User: Which surface of the target does this nanobody cover? The target is an Imm1 family immunity protein from Allokutzneria.

Target: MTLEVSYRAGADAATVGVVIDNAGQLAQLLTALAADDTSDALVIHRDRPRVGPRHIPDHQVLVGVRGEVGAIHFTDPTGSWVTHGDGPADEPVYAEMEFPSHCEVPVSDLEQALAEFLHSHQRPTHVAWQDAD

Starting binder: QVQLVESGGGLVQAGGSLRLSCAASGRTIGINAMGWFRQAPGKERDIVAAIALVLGDTYYADSVKGRFTISRDNAKNTVYLQMNSLKPEDTAVYYCNAHRLGYGDADDITSWGQGTQVTVSS

A model of the two together, with the target as the first chain:
């Protein structure tokens, strides 16, 4: 079971690729995403299908961290969802787009949600979700 | 909904260049990529290029690799297609599109622009 993670980091915005094959690697990933000079991450589960004539992943997972909170945008053939938590009251920017209000959850919940995704390759149940369609 | 508005088409001689623009407005959270398809007379719409809105990863059809460049300007919610070394076979209506999934796969397109004509004379 493997996650392929991509983000940009550093002054030159270089692409960073990370392969996650055990849940112990997730804390380090989320710490890296909290840094000021990192983008938010694209996460693909290697065990999910590739579809269509271009064999693209059937899903997209975007993960962002802002201090001690963050958000997930999860999309697959069945729909599109964003995490639902306590704040913020406005629409924060993750992945260069406006996320809905109340999308932020604690980083510890992001870690457990991503650990669940690593094993199940399904939308995590550890966090609450709001419909993003 | 996302609304897409194209501009930049026109008539150009072979070997010339054009730059297409596509401005997005509305609720963009539901899209993850934008791109361009083209349709020549009597043919189906075919993908030209796509760009991921998060990381900027790009895809190009083989017929345009090395000649066309897709880019984005997030402050303007705009995607551009720079078309260099144009050939008569590039003549088509070019459609901007938005995708929820699947970079440039027609099945995942959630929005289309109205199209802009590109004509390349020999």
């Amino acid at each position: 079971m493997t996650l392929e993670v991509s983000y940009r980091a550093g002054a030159d915005a270089a692409t960073v690729g990370v392969v996650i094959d055990n849940a112990g690697q997730l804390a380090q990933l989320l710490t890296a995403l909290a840094a000021d000079d990192t983008s938010d991450a694209l996460v693909i589960h290697r065990d999910r299908p590739r579809v269509g004539p271009r064999h693209i992943p059937d899903h997209q997972v975007l993960v962002g961290v802002r201090g001690e909170v963050g958000a997930i945008h999860f999309t697959d053939p069945t729909g599109s969802w964003v995490t639902h938590g306590d704040g913020p009251a406005d629409e924060p920017v993750y992945a260069e787009m406006e996320f809905p209000s109340h999308c932020e959850v604690p980083v510890s919940d992001l870690e457990q949600a991503l650990a669940e995704f690593l094993h199940s390759h399904q939308r995590p149940t550890h966090v609450a979700w709001q419909d993003a369609d | 909904q996302v609304q897409l508005v194209e501009s930049g088409g026109g008539l150009v001689q072979a070997g010339g260049s054009l730059r297409l623009s596509c401005a997005a407005s509305g609720r963009t959270i539901g899209i993850n990529a934008m791109g361009w398809f083209r349709q020549a007379p009597g043919k189906e719409r075919d993908i030209v290029a796509a760009i991921a809105l998060v990381l900027g990863d790009t895809y190009y059809a083989d017929s345009v690799k090395g000649r066309f460049t897709i880019s984005r300007d997030n402050a303007k919610n705009t995607v551009y297609l720079q078309m260099n070394s144009l050939k008569p076979e590039d003549t088509a209506v070019y459609y901007c599109n938005a995708h929820r999934l699947g970079y440039g796969d027609a099945d995942d397109i959630t929005s289309w622009g109205q199209g802009t004509q590109v004509t390349v004379s020999s």

Reply: It covers several strands and their neighboring loops, a mix of hydrophobic and charged side chains. The structures are computed, and every effect on binding comes from calculation rather than measurement. Numbering runs sequentially along each chain, without an antibody scheme.

User: Binder Ile29, in CDR1, rests against target Phe99. Does Ile29Leu enhance binding?

Reply: Yes, predicted binding is greatly enhanced, and the mutation is kept. Leu29 contacts target His73, Met97 and Phe99, and its backbone hydrogen-bonds to target His73 and Ser80. Branching farther from the backbone probably suits this patch.

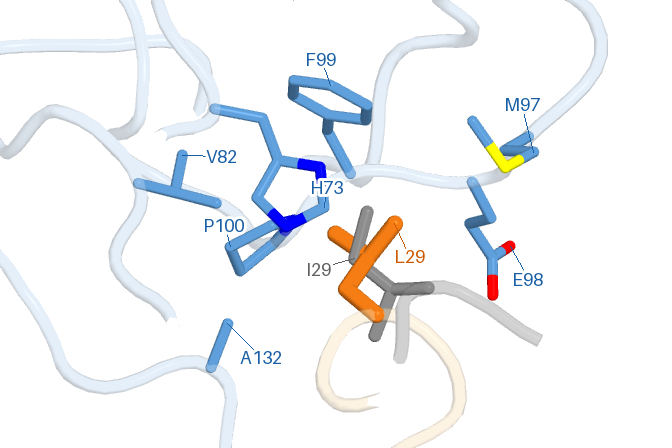
Ile29Leu beside target His73, Met97 and Phe99, with the old side chain gray, the new one orange and target residues blue. In every panel, a dashed line is a polar contact in that particular model; the text follows the consensus of the predictions, so the two can differ.

User: CDR1's Gly30 shares a backbone hydrogen bond with target Ala132. How would affinity compare with Gly30Ser added?

Reply: Predicted affinity is lower, so this design is set aside. The binder sits differently, with Ser30 against target Leu62. The earlier arrangement may benefit from glycine's flexibility.

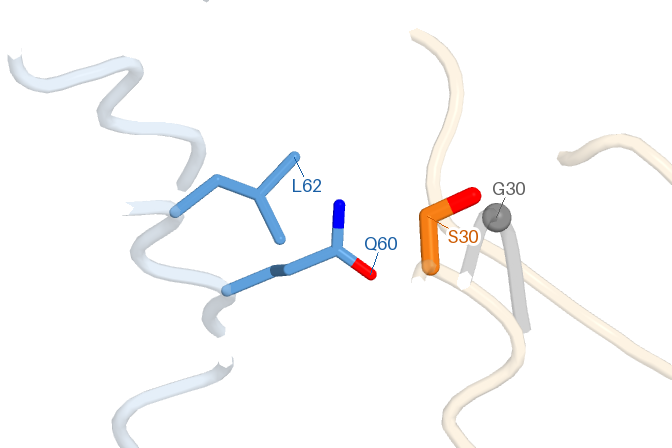
Gly30Ser near target Gln60 and Leu62, with the earlier binder superimposed.

User: CDR3's Gly104 has no steady target contact. Is Gly30Ser+Gly104Leu expected to increase affinity over the best design so far?

Reply: Yes, an increase is expected, and both mutations join Ile29Leu. Ser30 touches target Asp133, and Leu104 lies against target Arg54. Since Gly30Ser alone hurts, the gain probably comes from leucine, which can cover the hydrocarbon stretch of arginine.

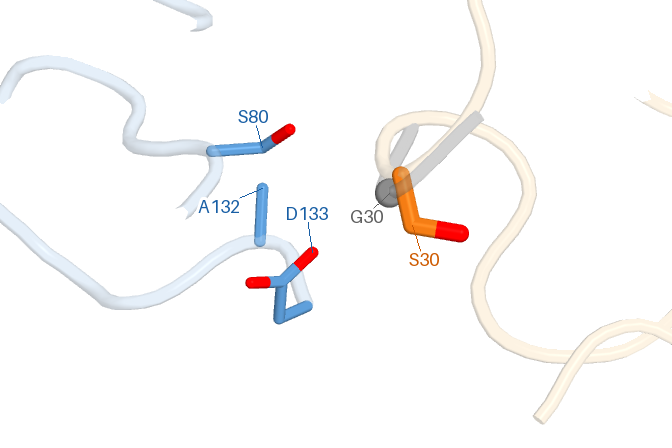
Gly30Ser near target Ser80, Ala132 and Asp133.

User: True or false: Ser30Glu, at that contact with target Asp133, changes binding very little.

Reply: False; predicted binding deteriorates sharply, and Ser30 stays. No reliable placement emerges, so repulsion between glutamate and target Asp133 is only a plausible explanation.

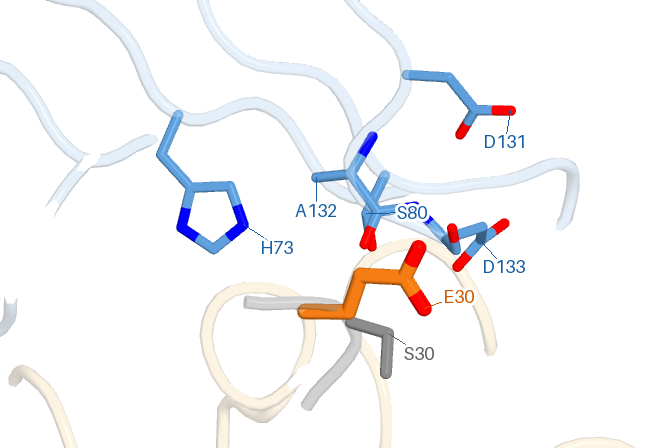
Ser30Glu overlaid on the earlier pose, near target Asp131 and Asp133.

User: CDR3's Leu101 touches target Asp58, His59 and Thr75. Does Leu101Asn enhance binding?

Reply: No, modelled binding is greatly diminished, so Leu101 remains. In a different pose, Asn101 hydrogen-bonds to the backbone of target Pro57 and His59. Those bonds apparently cannot replace leucine's nonpolar fit.

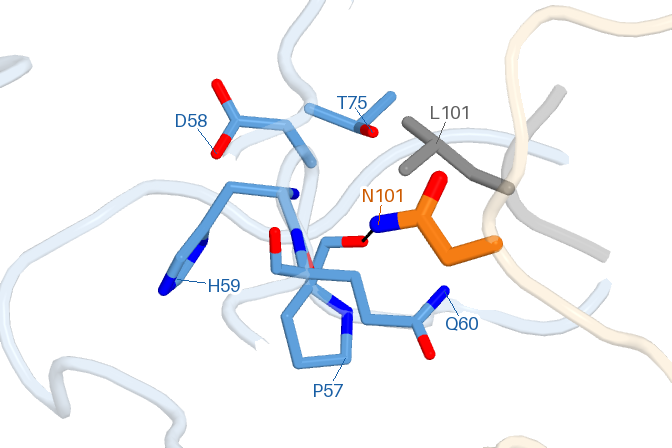
Leu101Asn beside target Pro57, His59 and Gln60.

User: Imagine Leu53Glu+Leu101Phe, changing that same leucine and a CDR2 residue without a steady target contact. How would affinity compare?

Reply: It is predicted to be much lower, and neither mutation is kept. The binder reorients, with Glu53 forming a salt bridge to target Arg8 and Phe101 contacting target residues including Leu42, Leu62 and Met97. The new contacts may come at the expense of a better arrangement, but neither mutation can be blamed individually.

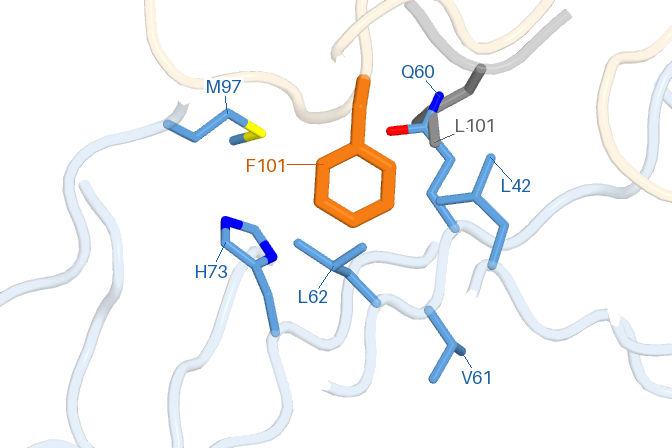
Leu101Phe near target Leu42, Leu62 and Met97, with the earlier binder superimposed.

User: Binder Leu29 sits against target His73, Met97 and Phe99, while CDR3's Arg100 touches target Thr75 and pairs with Asp133. Should Leu29Phe+Arg100Tyr increase affinity?

Reply: No, a large decrease is expected, and both are dropped. In the altered pose, Phe29 only grazes target Glu96, and Tyr100 hardly reaches target Gln60. Extra bulk, lost charge or both could be responsible.

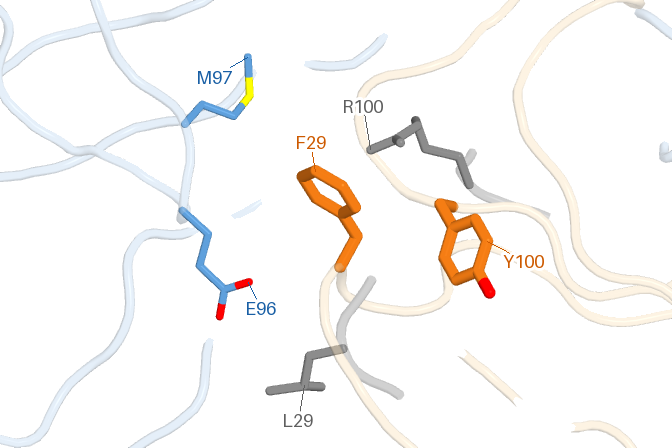
Leu29Phe+Arg100Tyr with target Glu96 and Met97, and the earlier binder superimposed.

User: True or false: Arg100Lys, keeping a positive charge beside target Thr75 and Asp133, changes binding very little.

Reply: False; computed binding deteriorates greatly, so Arg100 stays. Lys100 keeps both contacts, including the salt bridge, but binder Arg27 loses its hydrogen bond to target Asp131, and binder Tyr103 leaves target Val51 and Ile56. Arginine's broad, flat tip may help position the surrounding loops.

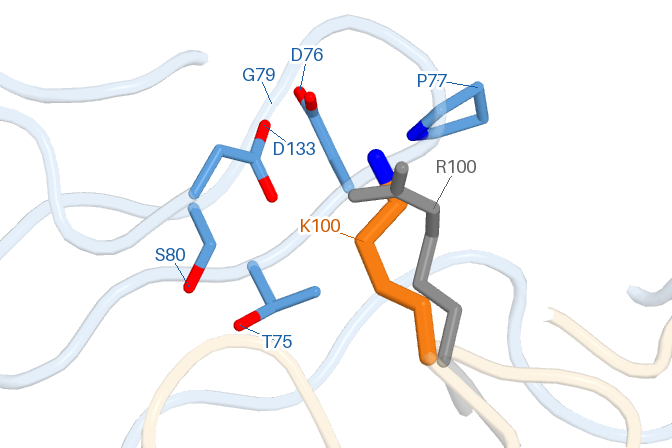
Arg100Lys beside target Thr75 and Asp133.

User: CDR2's Gly56 lacks a steady contact, while CDR3's Tyr103 lies against target Val51 and Ile56. Does Gly56Asp+Tyr103Glu enhance binding?

Reply: No, predicted binding is much diminished, and the pair is discarded. The binder cannot be placed with confidence. Glutamate probably suits that hydrophobic patch poorly, though replacing glycine may also matter.

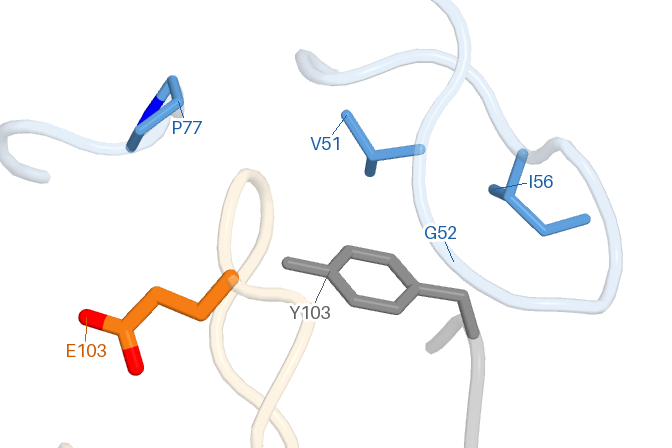
Tyr103Glu overlaid on the earlier pose, near target Val51 and Ile56.

User: CDR2's Val54 touches target Leu62. How would affinity compare with Val54Leu+Tyr103Val, which also replaces that tyrosine?

Reply: Modelled affinity is far lower, so neither carries forward. There is no dependable pose to explain why. Both replacements are hydrophobic, which suggests that size or shape matters at one or both positions.

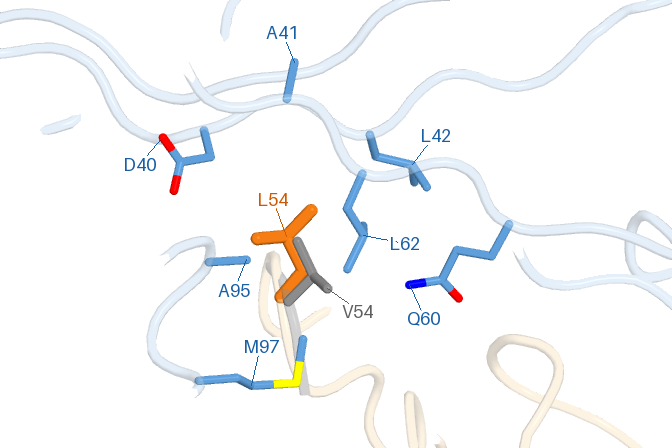
Val54Leu near target Leu42, Leu62 and Ala95.

User: Binder Leu104 rests on target Arg54. Is Leu104Ile expected to increase affinity?

Reply: No, a large decrease is expected, and leucine stays. Ile104 merely brushes target Val51, the binder shifts, and CDR1 loses hydrogen bonds to target His73 and Asp131. Branching next to the backbone may reshape CDR3 and unsettle distant contacts.

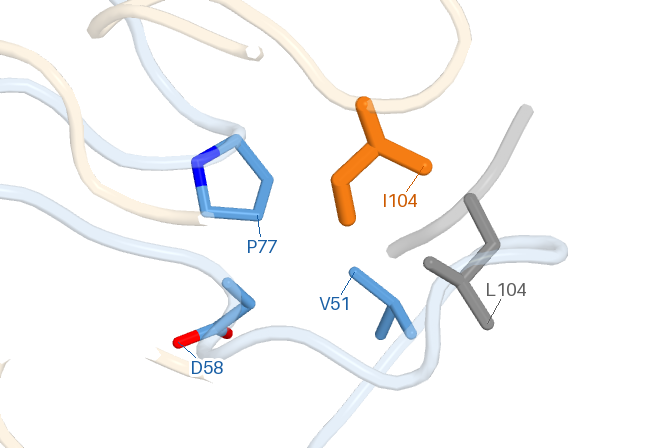
Leu104Ile near target Val51, Asp58 and Pro77, with the earlier binder superimposed.

User: True or false: Tyr103Arg, replacing the ring against target Val51 and Ile56, changes binding very little.

Reply: False; predicted binding deteriorates markedly, so Tyr103 remains. In another pose, Arg103 touches target Gly79 and forms a salt bridge with target Asp133. That pairing seems a poor trade for the ring's hydrophobic contacts.

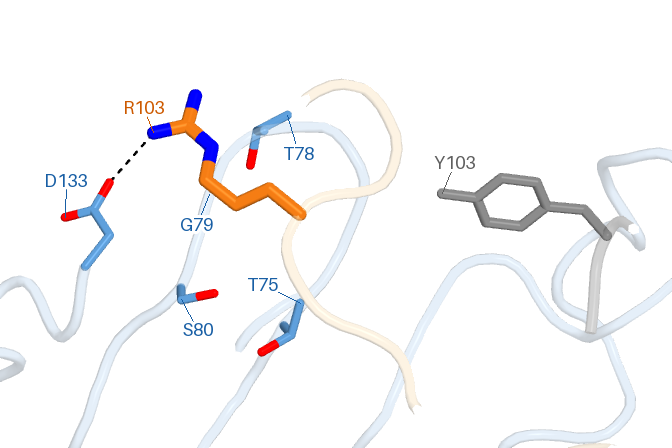
Tyr103Arg near target Gly79 and Asp133, with the earlier binder superimposed.

User: Binder Leu53 has no consistent partner on the target. Does Leu53Phe enhance binding?

Reply: No, computed binding is strongly diminished, and Leu53 is retained. Phe53 skims target Ala95, Glu96 and Met97 as the binder shifts, losing hydrogen bonds to target Thr75 and Asp131 and the contact between binder Leu55 and target Leu42. Accommodating the ring may displace better contacts.

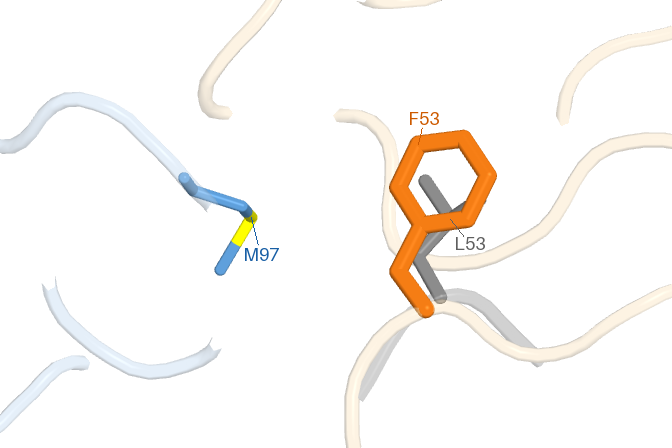
Leu53Phe beside target Met97.

User: Imagine Leu29Ile+Arg100Lys, altering the leucine on target His73, Met97 and Phe99 and the arginine on target Thr75 and Asp133. How would affinity compare?

Reply: It is predicted to be far below the best design so far, which stands. Ile29 keeps target His73 and Phe99 but trades Met97 for Ala132, and Lys100 lacks the salt bridge. Each residue is also the poorer choice in an earlier single comparison, so both probably contribute.

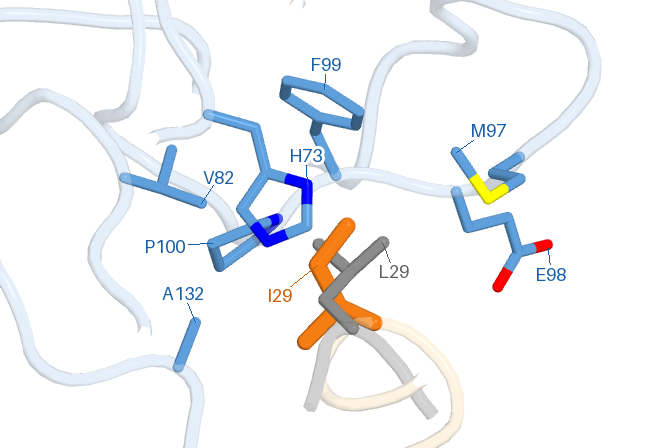
Leu29Ile beside target His73, Met97, Phe99 and Ala132.

User: Is Leu104Phe, at the contact with target Arg54, expected to increase affinity?

Reply: No, a large decrease is expected, and it is not kept. The binder docks differently, with Phe104 against target Val51, Asp58 and Pro77. The ring may be too bulky for leucine's place.

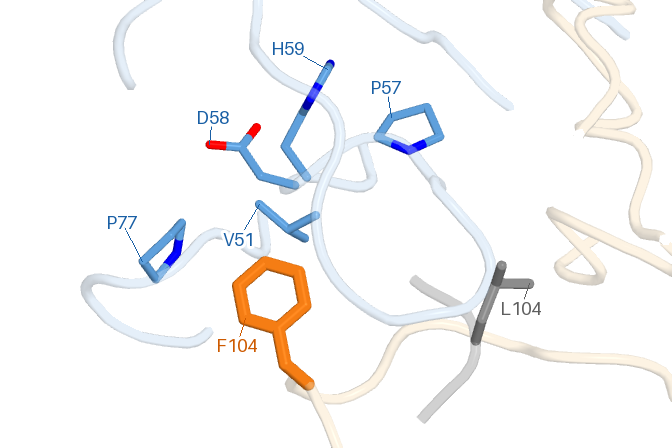
Leu104Phe near target Val51, Asp58 and Pro77, with the earlier binder superimposed.

User: Which design is best overall?

Reply: Ile29Leu+Gly30Ser+Gly104Leu, which has a confidently modelled interface and far better predicted binding than the start.

Final binder: QVQLVESGGGLVQAGGSLRLSCAASGRTLSINAMGWFRQAPGKERDIVAAIALVLGDTYYADSVKGRFTISRDNAKNTVYLQMNSLKPEDTAVYYCNAHRLGYLDADDITSWGQGTQVTVSS

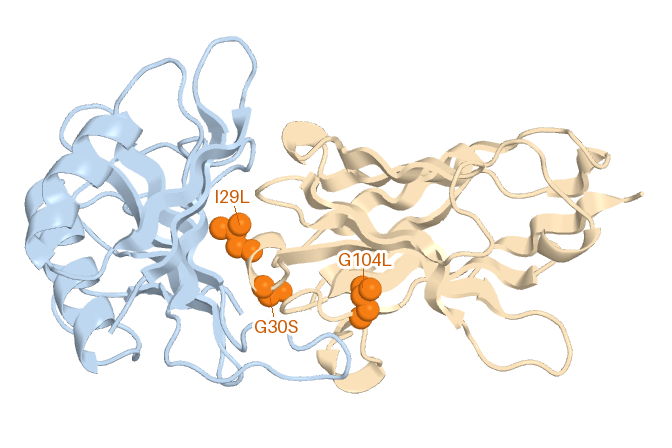
The whole complex, with the target pale blue, the binder pale orange and the side chains of Ile29Leu+Gly30Ser+Gly104Leu as orange spheres.

User: What does this target want from a binder?

Reply: The predictions favor closely fitted leucines: binder Leu29 on target His73, Met97 and Phe99, Leu101 on target Asp58, His59 and Thr75, and Leu104 on target Arg54. They also favor binder Tyr103's ring on target Val51 and Ile56, and arginine over lysine at binder position 100, facing target Asp133.

Further modelled support comes from positions never varied here, including binder Asn32 with target Gln60 and Thr75, Leu55 with target Leu42, and Arg72 with target Glu96.

The predictions argue against glutamate at binder position 30, asparagine at 101, arginine at 103, isoleucine at 29 or 104, and phenylalanine at 53 or 104. Ser30 belongs to an improved design only alongside Leu104. Overall, they favor preserving the fit of the whole interface over gaining a salt bridge or hydrogen bond in another pose.